User: The target is a DUF5753 domain-containing protein from Pseudonocardiaceae.

Target sequence: MPGLVQAADYARHVFSSAAALQQVPHDTDAAVQVRLERQHALYDSAKHVELLIAESALRYFACPPQTMVAQLDRLIALCGLATVRFGIIPLNTRLPHIPASGFWIIGDTVFVETINTEINTGDPDDVALCNRLADSLWQAAIEGDDARRLLVQISRDFAQLPDPPRTKD

Starting minibinder: MRRLDRFIPRFLRRARQGELMNDLLDGDAPHVVVVAEPPGDLATSFDESIAFVRRNPDEVRAYLRRRRR

Predicted starting complex, target first:
């Protein structure tokens, strides 16, 4: 689930899980605030935001079922914004290229984050490569009503699940 | 008393990445592309690191003074 579309409760689970793994000083509520501040970009009428999400990222059981349902409902609402082009890569889709990671392209800069490092590049060849990869993935994506129906189905699938056991319980 | 010092360099590096991302989003760049692959949730370390720097300005400033010679 991309941070640009995360509801506060979803983001809280993401930051709490990451902090537990990394064993570093953290403040989950402050990190959630930083994430929510960035989401103003979705409402900037001068922006064209492409959100291309693998179905597996939407189905990753990161939160209790009710938090997942609320998150998917938020995503359905955000996909109606004029600034947003939304697509899903379905699970059963054969891809022409296997993406090594998720990434952001903002103007002429690419960002990639891994478990242990982060990269940005303004090299025109790197940016062109990432744009070609994104364009290839878009050809495999579902959009519009097909993507909306899949989001509704994923939300229903979570709504039928019992709460998973908590790690501290 | 220097427990935070081992973390500060990494937090500063990651906060700089997140602030660059924010500056680009606030600027004139018209196109934003986000490709999310599992389990990918980009900028998680950026947001934690920005939050750390905002909440610990004195510790960060003291560290930076110790680096300068």
């Amino acid at each position: 689930m991309p941070g640009l579309v995360q509801a506060a409760d979803y983001a809280r689970h993401v930051f709490s899980s990451a902090a537990a793994l990394q064993q570093v000083p953290h403040d989950t509520d402050a990190a959630v605030q930083v994430r929510l501040e960035r989401q103003h970009a979705l409402y900037d009428s001068a922006k064209h935001v492409e959100l291309l999400i693998a179905e597996s990222a939407l189905r990753y059981f990161a939160c209790p079922p009710q938090t997942m349902v609320a998150q998917l409902d938020r995503l359905i609402a955000l996909c109606g914004l004029a600034t947003v082009r939304f697509g899903i890569i379905p699970l059963n889709t054969r891809l022409p290229h296997i993406p090594a990671s998720g990434f952001w392209i903002i103007g002429d800069t690419v960002f990639v984050e891994t478990i242990n490092t982060e990269i940005n590049t303004g090299d025109p060849d790197d940016v062109a490569l990432c744009n070609r990869l994104a364009d290839s993935l878009w050809q495999a994506a579902i959009e519009g009503d097909d993507a909306r129906r899949l989001l509704v189905q994923i939300s229903r699938d979570f709504a039928q699940l019992p709460d998973p056991p908590r790690t501290k319980d | 008393m220097r427990r935070l010092d081992r973390f500060i360099p990494r937090f500063l590096r990651r906060a700089r990445q997140g602030e660059l991302m924010n500056d680009l989003l606030d600027g004139d760049a018209p196109h934003v592309v986000v490709v999310a692959e599992p389990p990918g949730d980009l900028a998680t370390s950026f947001d934690e690191s920005i939050a750390f720097v905002r909440r610990n300005p004195d510790e960060v400033r003291a560290y930076l003074r110790r680096r300068r010679r």

All structures and effects on binding here are model predictions, not measurements.

Is this binder improved by L25A, A36R and A43I? Its L25 rests on target R38, A41 and I106, A36 pairs with the backbone of target L52 and A54, and A43's backbone bonds to target E113.

Advisor: It appears not; predicted binding worsens greatly, so the start remains the parent sequence. The mutant has no reliable pose. Arginine may crowd the paired strands while alanine gives up packing, but the effects cannot be separated.

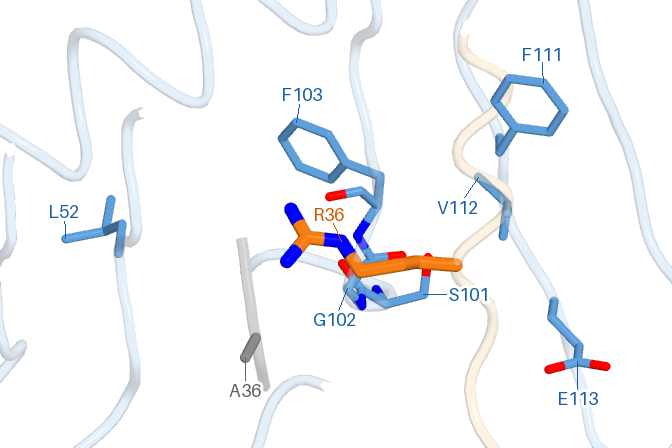
A36R overlaid on the earlier pose near target L52, F103 and E113, with the old side chain gray, the new orange and target residues blue. Dashes in these pictures mark polar contacts in a single prediction; the discussion ignores those that don't recur across predictions.

User: What do H31N, A36F and E37M do to affinity? Binder H31 touches target H48, A36 touches P2 and I53, and E37 touches P99 and S101.

Advisor: They reduce predicted affinity, and the binder's placement is again uncertain. Both mutants enlarge position 36, which suggests limited room there.

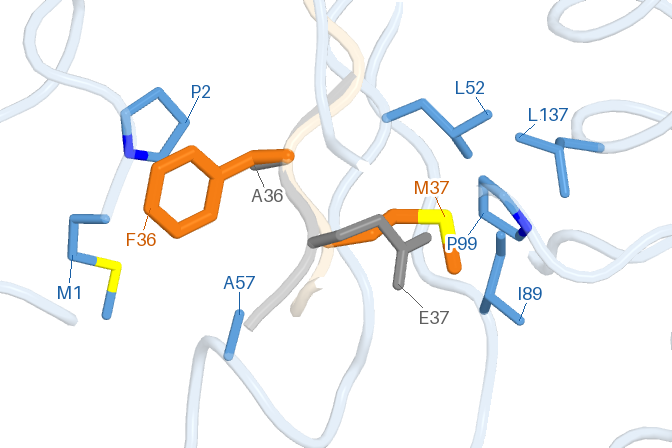
A36F and E37M near target M1, P2, L52 and P99.

User: Which direction does binding move with G27K? This loop glycine's backbone bonds to target K47.

Advisor: Nowhere; the prediction stays flat. Lysine finds no lasting partner, while binder A29 gains packing on target I106. The glycine's bond seems dispensable.

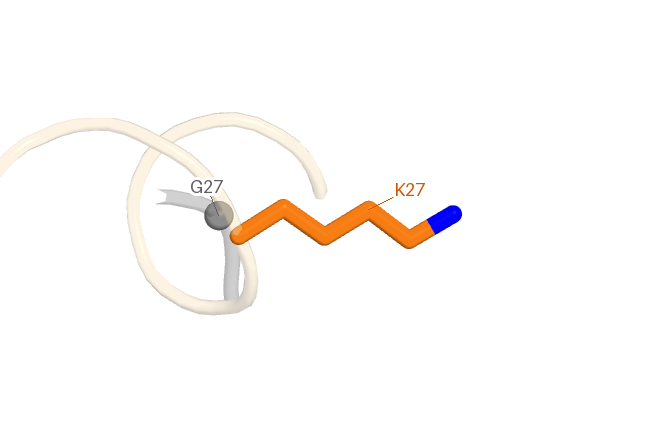
G27K, with no target residue close enough to draw.

User: Is the binder improved by R10T, D28Q and R55K? R10 and D28 graze target V24 and K47, respectively, and R55 forms a salt bridge with target D27.

Advisor: It appears not; predicted binding is about the same. T10 has no stable contact, Q28 stays marginal, and K55 keeps the bridge, probably because either positive side chain serves.

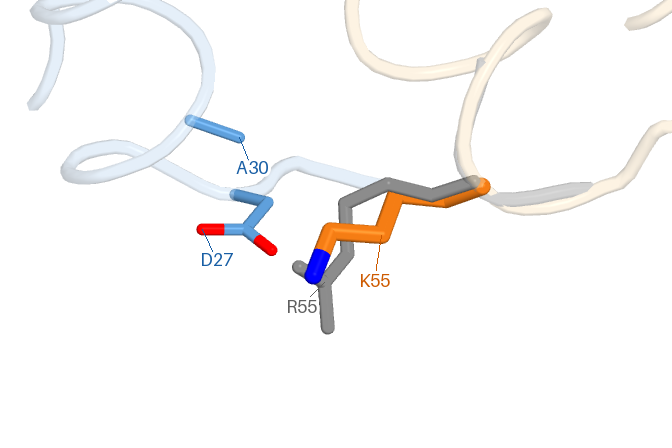
R55K beside target D27 and A30.

User: What do L42I, F46L and R55M do to affinity? L42 nestles against target G102, F103, W104 and E113, F46 against target F111 and E118, and R55 pairs with target D27.

Advisor: They sharply reduce predicted affinity. No dependable pose emerges, so contacts cannot explain it, though losing both an aromatic ring and a salt bridge could contribute.

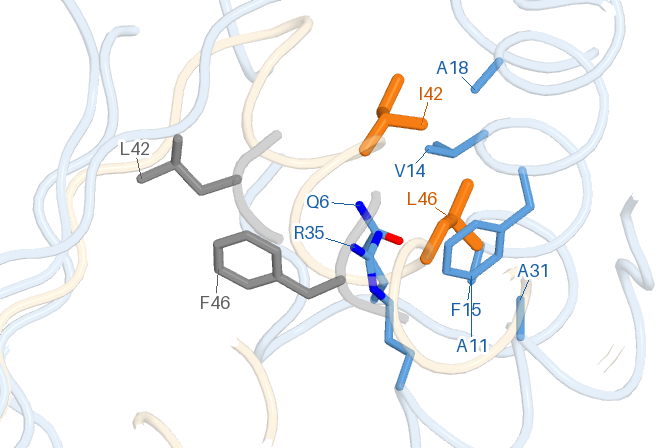
L42I and F46L overlaid on the earlier pose, near target Q6, F15 and R35.

User: Which way does binding move with F11Y, E37D and L42V? F11 lies on target V24 and P25, E37 on target P99 and S101, and L42 around target W104.

Advisor: Upward in the model, making this mutant the parent sequence. Y11 hydrogen-bonds to the backbone of target P25, D37 makes only glancing contacts, and V42 meets target F103, W104, F111 and V112. The added hydroxyl or the compact valine may help, but neither is tested alone.

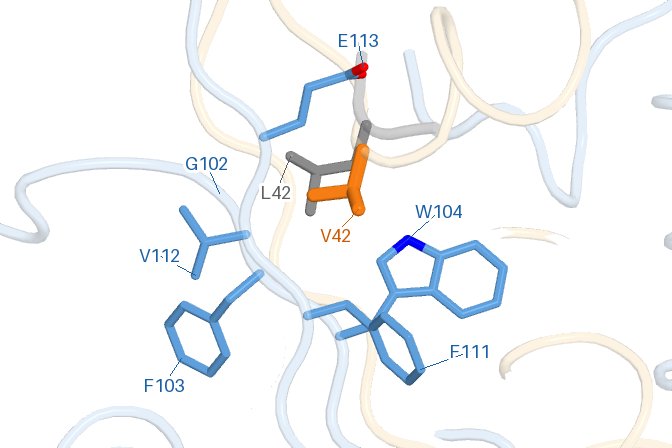
L42V among target F103, W104, F111 and V112.

User: Is the binder improved by G18A, V34N and A36K? G18 skims target R38, V34 packs against target P2, L51 and W104, and A36 against target P2 and I53.

Advisor: It appears not; modelled binding worsens, with no settled pose. Asparagine probably suits that hydrophobic patch poorly, and lysine again adds bulk at 36.

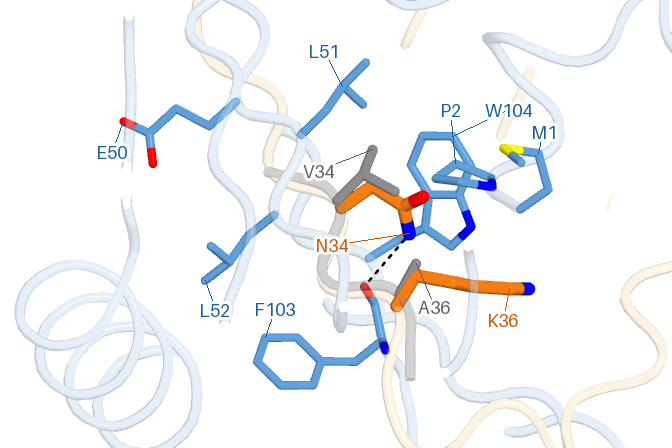
V34N and A36K near target P2, L51, L52 and W104.

User: What does P30G do to affinity? This loop proline shares a backbone hydrogen bond with target H48.

Advisor: It leaves predicted affinity about level. Glycine keeps the bond, which evidently needs no proline ring, and binder A29 picks up target I106.

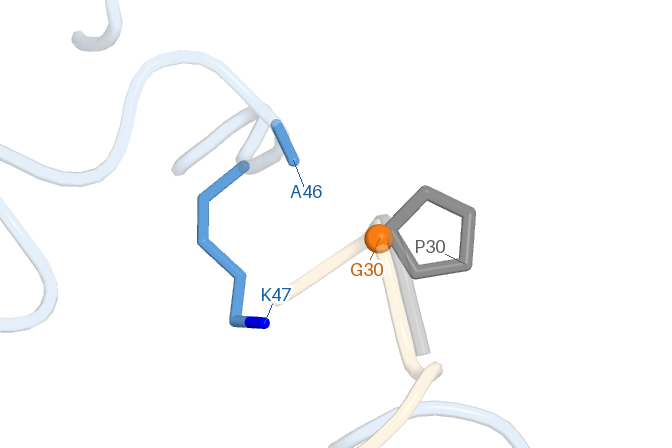
P30G beside target A46 and K47.

User: Which direction does binding move with E48M? In the binder's second helix, E48 touches target H26 and bonds to the backbone of target D27.

Advisor: The prediction stays flat, so the edit is not kept. Methionine settles on target F15, A18 and A19, perhaps trading a polar contact for hydrophobic packing of similar worth.

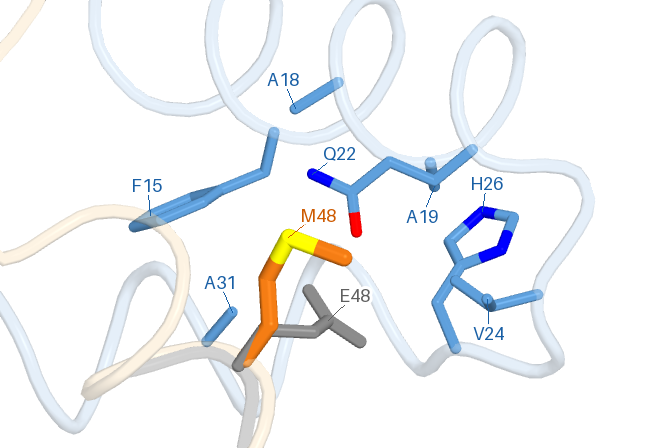
E48M near target F15, A18, A19 and H26.

User: Is the binder improved by R10I, A29D and A51Y? R10 has no regular partner, A29's backbone bonds to target K47, and A51 faces target A30 and A31.

Advisor: It appears not; predicted binding weakens. I10 stays unengaged, D29 lands near target D108, and Y51 additionally reaches target D27. Repulsion between the aspartates or bulk at 51 could be responsible.

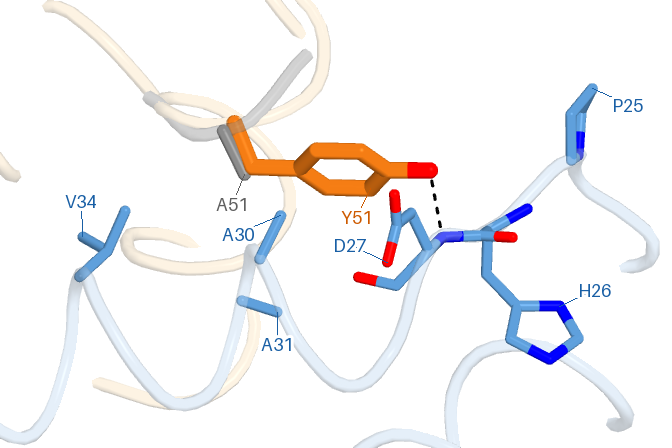
A51Y against target D27, A30 and A31.

User: What do M21S, P39V and R54L do to affinity? M21 spans target R38, W104, I106 and F111, P39 touches target Y60, and R54 bridges to target E37.

Advisor: They lower computed affinity. S21 bonds to target R38 and keeps F111 but loses W104 and I106, while V39 and L54 disengage. Lost packing and the missing salt bridge are plausible costs.

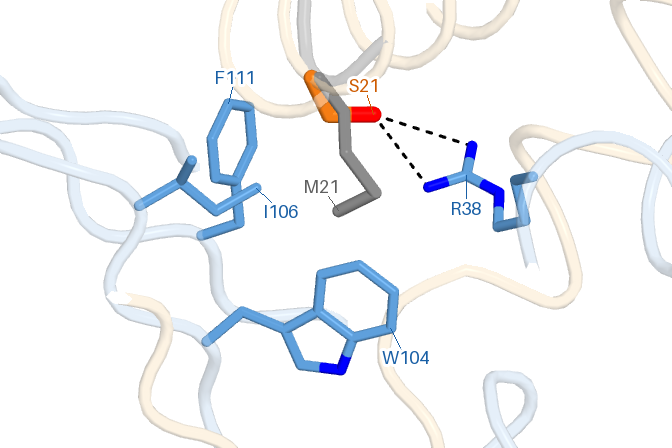
M21S facing target R38, W104, I106 and F111.

User: Which way does binding move with P38D? This proline, just past the binder's strand, rests on target S56 and A57.

Advisor: Upward, by prediction, and the edit joins the parent sequence. D38 makes a backbone hydrogen bond with target M1, binder D37 bonds to target G102, and binder P39 to target Y10, though A43 loses its bond to target E113. Removing the rigid ring probably lets the loop rearrange; the new charge shows no salt bridge.

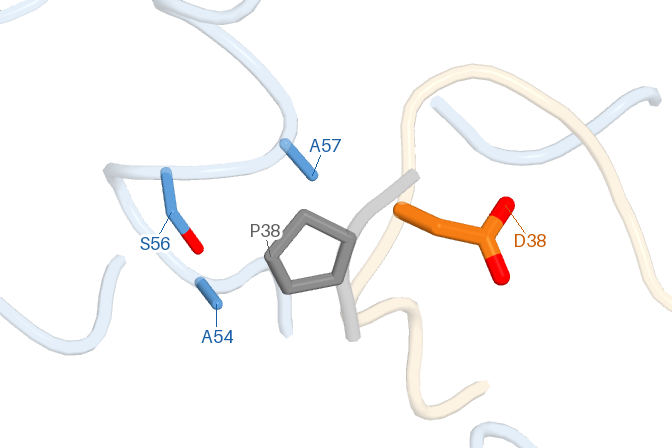
P38D near target A54, S56 and A57.

User: Is the binder improved by D26G, A51M and R55Y? D26 bonds to target H40, A51 sits on target A30 and A31, and R55 bridges to target D27.

Advisor: It appears not; predicted binding is far worse. The hydrogen bond and bridge disappear, M51 shifts toward target V34, and binder V42 and F46 both lose target F111. Larger side chains may be displacing the second helix.

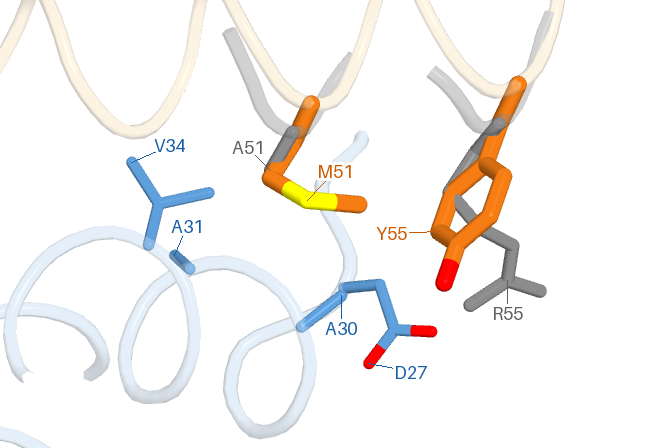
A51M and R55Y beside target D27, A30, A31 and V34.

User: What do Q17S, P39W and A51I do to affinity? Q17 contacts target E118 and N120, P39 target Y10, Y60 and A62, and A51 target A30 and A31.

Advisor: They reduce it in the model. S17 bonds to both old partners, but W39 keeps only Y60, and I51 exchanges target A31 for V34. Binder F7 and Y11 also lose target P25, suggesting a wider shift.

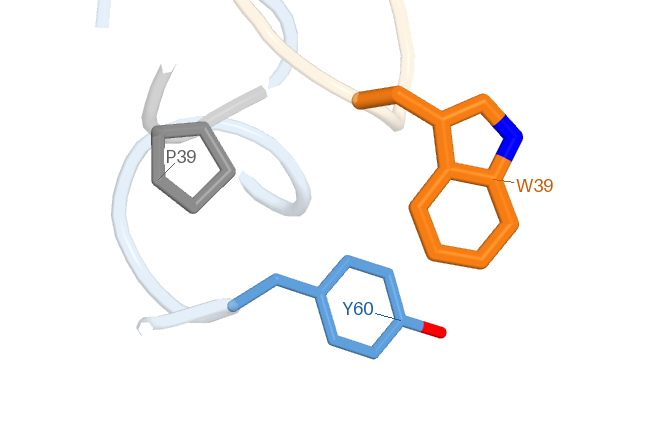
P39W beside target Y60, with the old binder overlaid on the new pose.

User: Which direction does binding move with D26N, A36S and E48M? D26 bonds to target H40, A36 touches target P2 beside its strand pairing, and E48 now touches target A31.

Advisor: Upward in the prediction, so all three enter the parent sequence. N26 keeps its bond, S36 and binder G40 gain bonds to the backbone of target M1, and M48 covers target F15, A18 and A19. Since E48M alone is neutral in an earlier parent, the small serine is a plausible contributor, though not an isolated one.

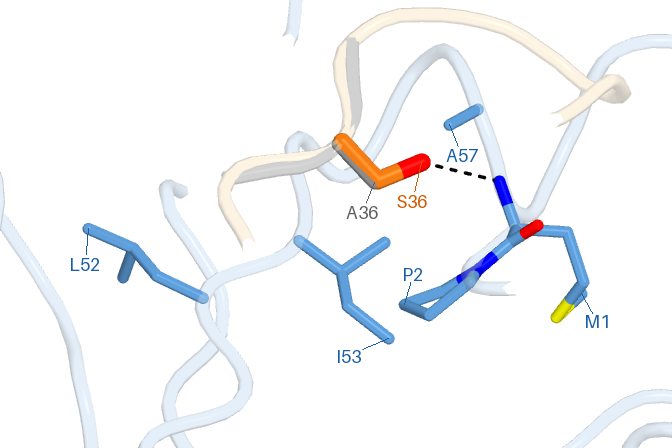
A36S near target M1, P2, L52 and I53.

User: Is the binder improved by Y11N, D41N and A43M? Y11 holds target V24 and P25, D41 bridges to target R35 and bonds to G3 and W104, and A43 only brushes the target.

Advisor: It appears not; expected binding drops. M43 reaches target W104, F111 and V112, but both asparagines make only faint contact. The lost polar network probably outweighs the added packing.

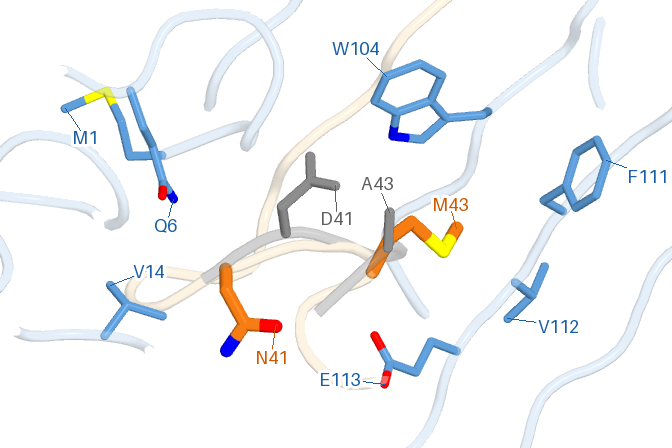
D41N and A43M near target M1, Q6, W104 and F111.

User: What does V33L do to affinity? This strand valine lies against target E50 and I105 and pairs with the latter's backbone.

Advisor: Predicted affinity hardly changes. Leucine makes the same contacts, so its extra carbon seems to add little.

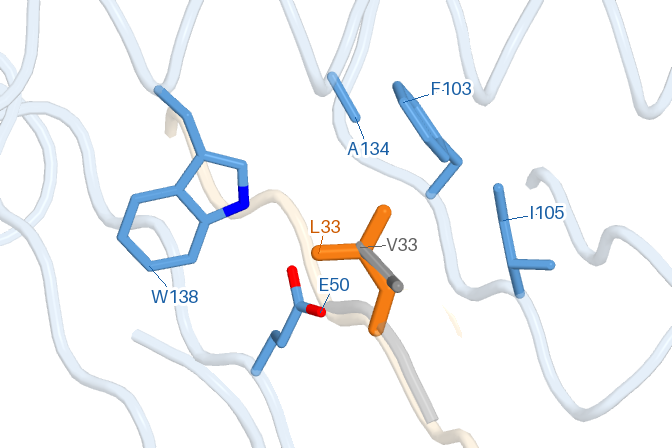
V33L beside target E50, F103 and I105.

User: Which way does binding move with R13Y, D28W and G40I? R13 bridges to target E118, D28 grazes target K47, and G40 pairs with the backbone of target M1.

Advisor: Downward, according to the model. Y13 loses the bridge, W28 stays peripheral, and I40 leaves M1 for target Q6, V14 and R35. Binder D41 also loses its bridge to R35, so replacing glycine may distort the loop.

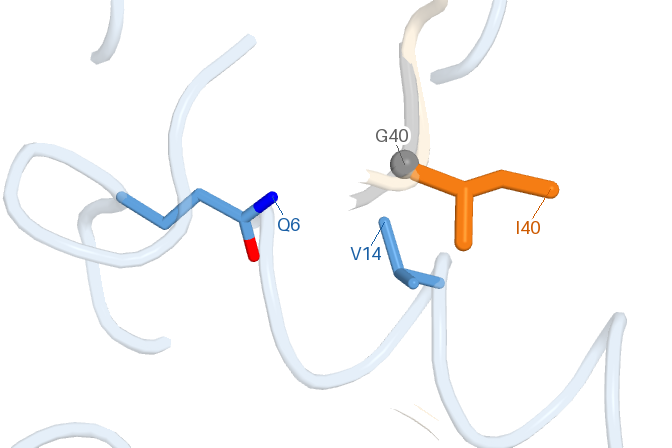
G40I near target Q6 and V14.

User: Is the binder improved by L20F? This first-helix leucine leans on target F111.

Advisor: It appears not; predicted binding is similar, and the parent sequence stands. The ring adds target T109 and N120, but binder Q17 loses its bond to N120, perhaps cancelling the gain.

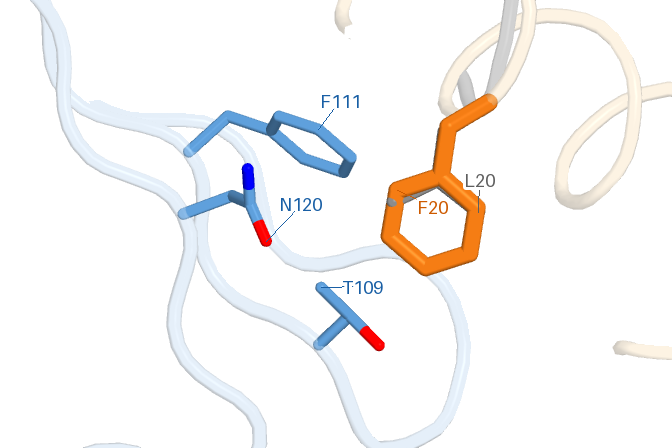
L20F against target T109, F111 and N120.

User: Which design comes out best, and what does this target want?

Advisor: The best carries F11Y, D26N, A36S, E37D, P38D, L42V and E48M, and is predicted to bind far better than the start.

Final sequence: MRRLDRFIPRYLRRARQGELMNDLLNGDAPHVVVVSDDPGDVATSFDMSIAFVRRNPDEVRAYLRRRRR

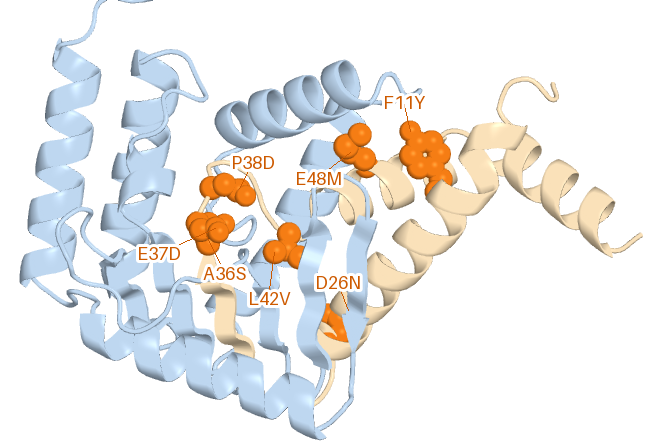
The final complex, with the target pale blue, the binder pale orange and side chains that differ from the start as orange spheres.

The predictions favor a binder strand at 31–36 that pairs with target strands on both sides, with hydrophobic residues at 32–35 and a small one, such as serine, at 36. In the following loop, they favor aspartate over proline at 38, the only gain traced to a single edit, along with G40, an acidic 41 facing target R35, and a compact V42.

On the helices, they favor hydrophobic M21 and L25 over target W104 and I106, F46 on target F111, an aromatic 11 near target P25, and a small A51. Positive charges at 13, 54 and 55 meet target E118, E37 and D27.

The predictions argue against bulk at 36, 40 or 51, an acid at 29, and removing salt bridges, although all of that evidence comes from combined edits. Extra hydrophobic contact alone, as at 20 or 48, brings no clear predicted gain.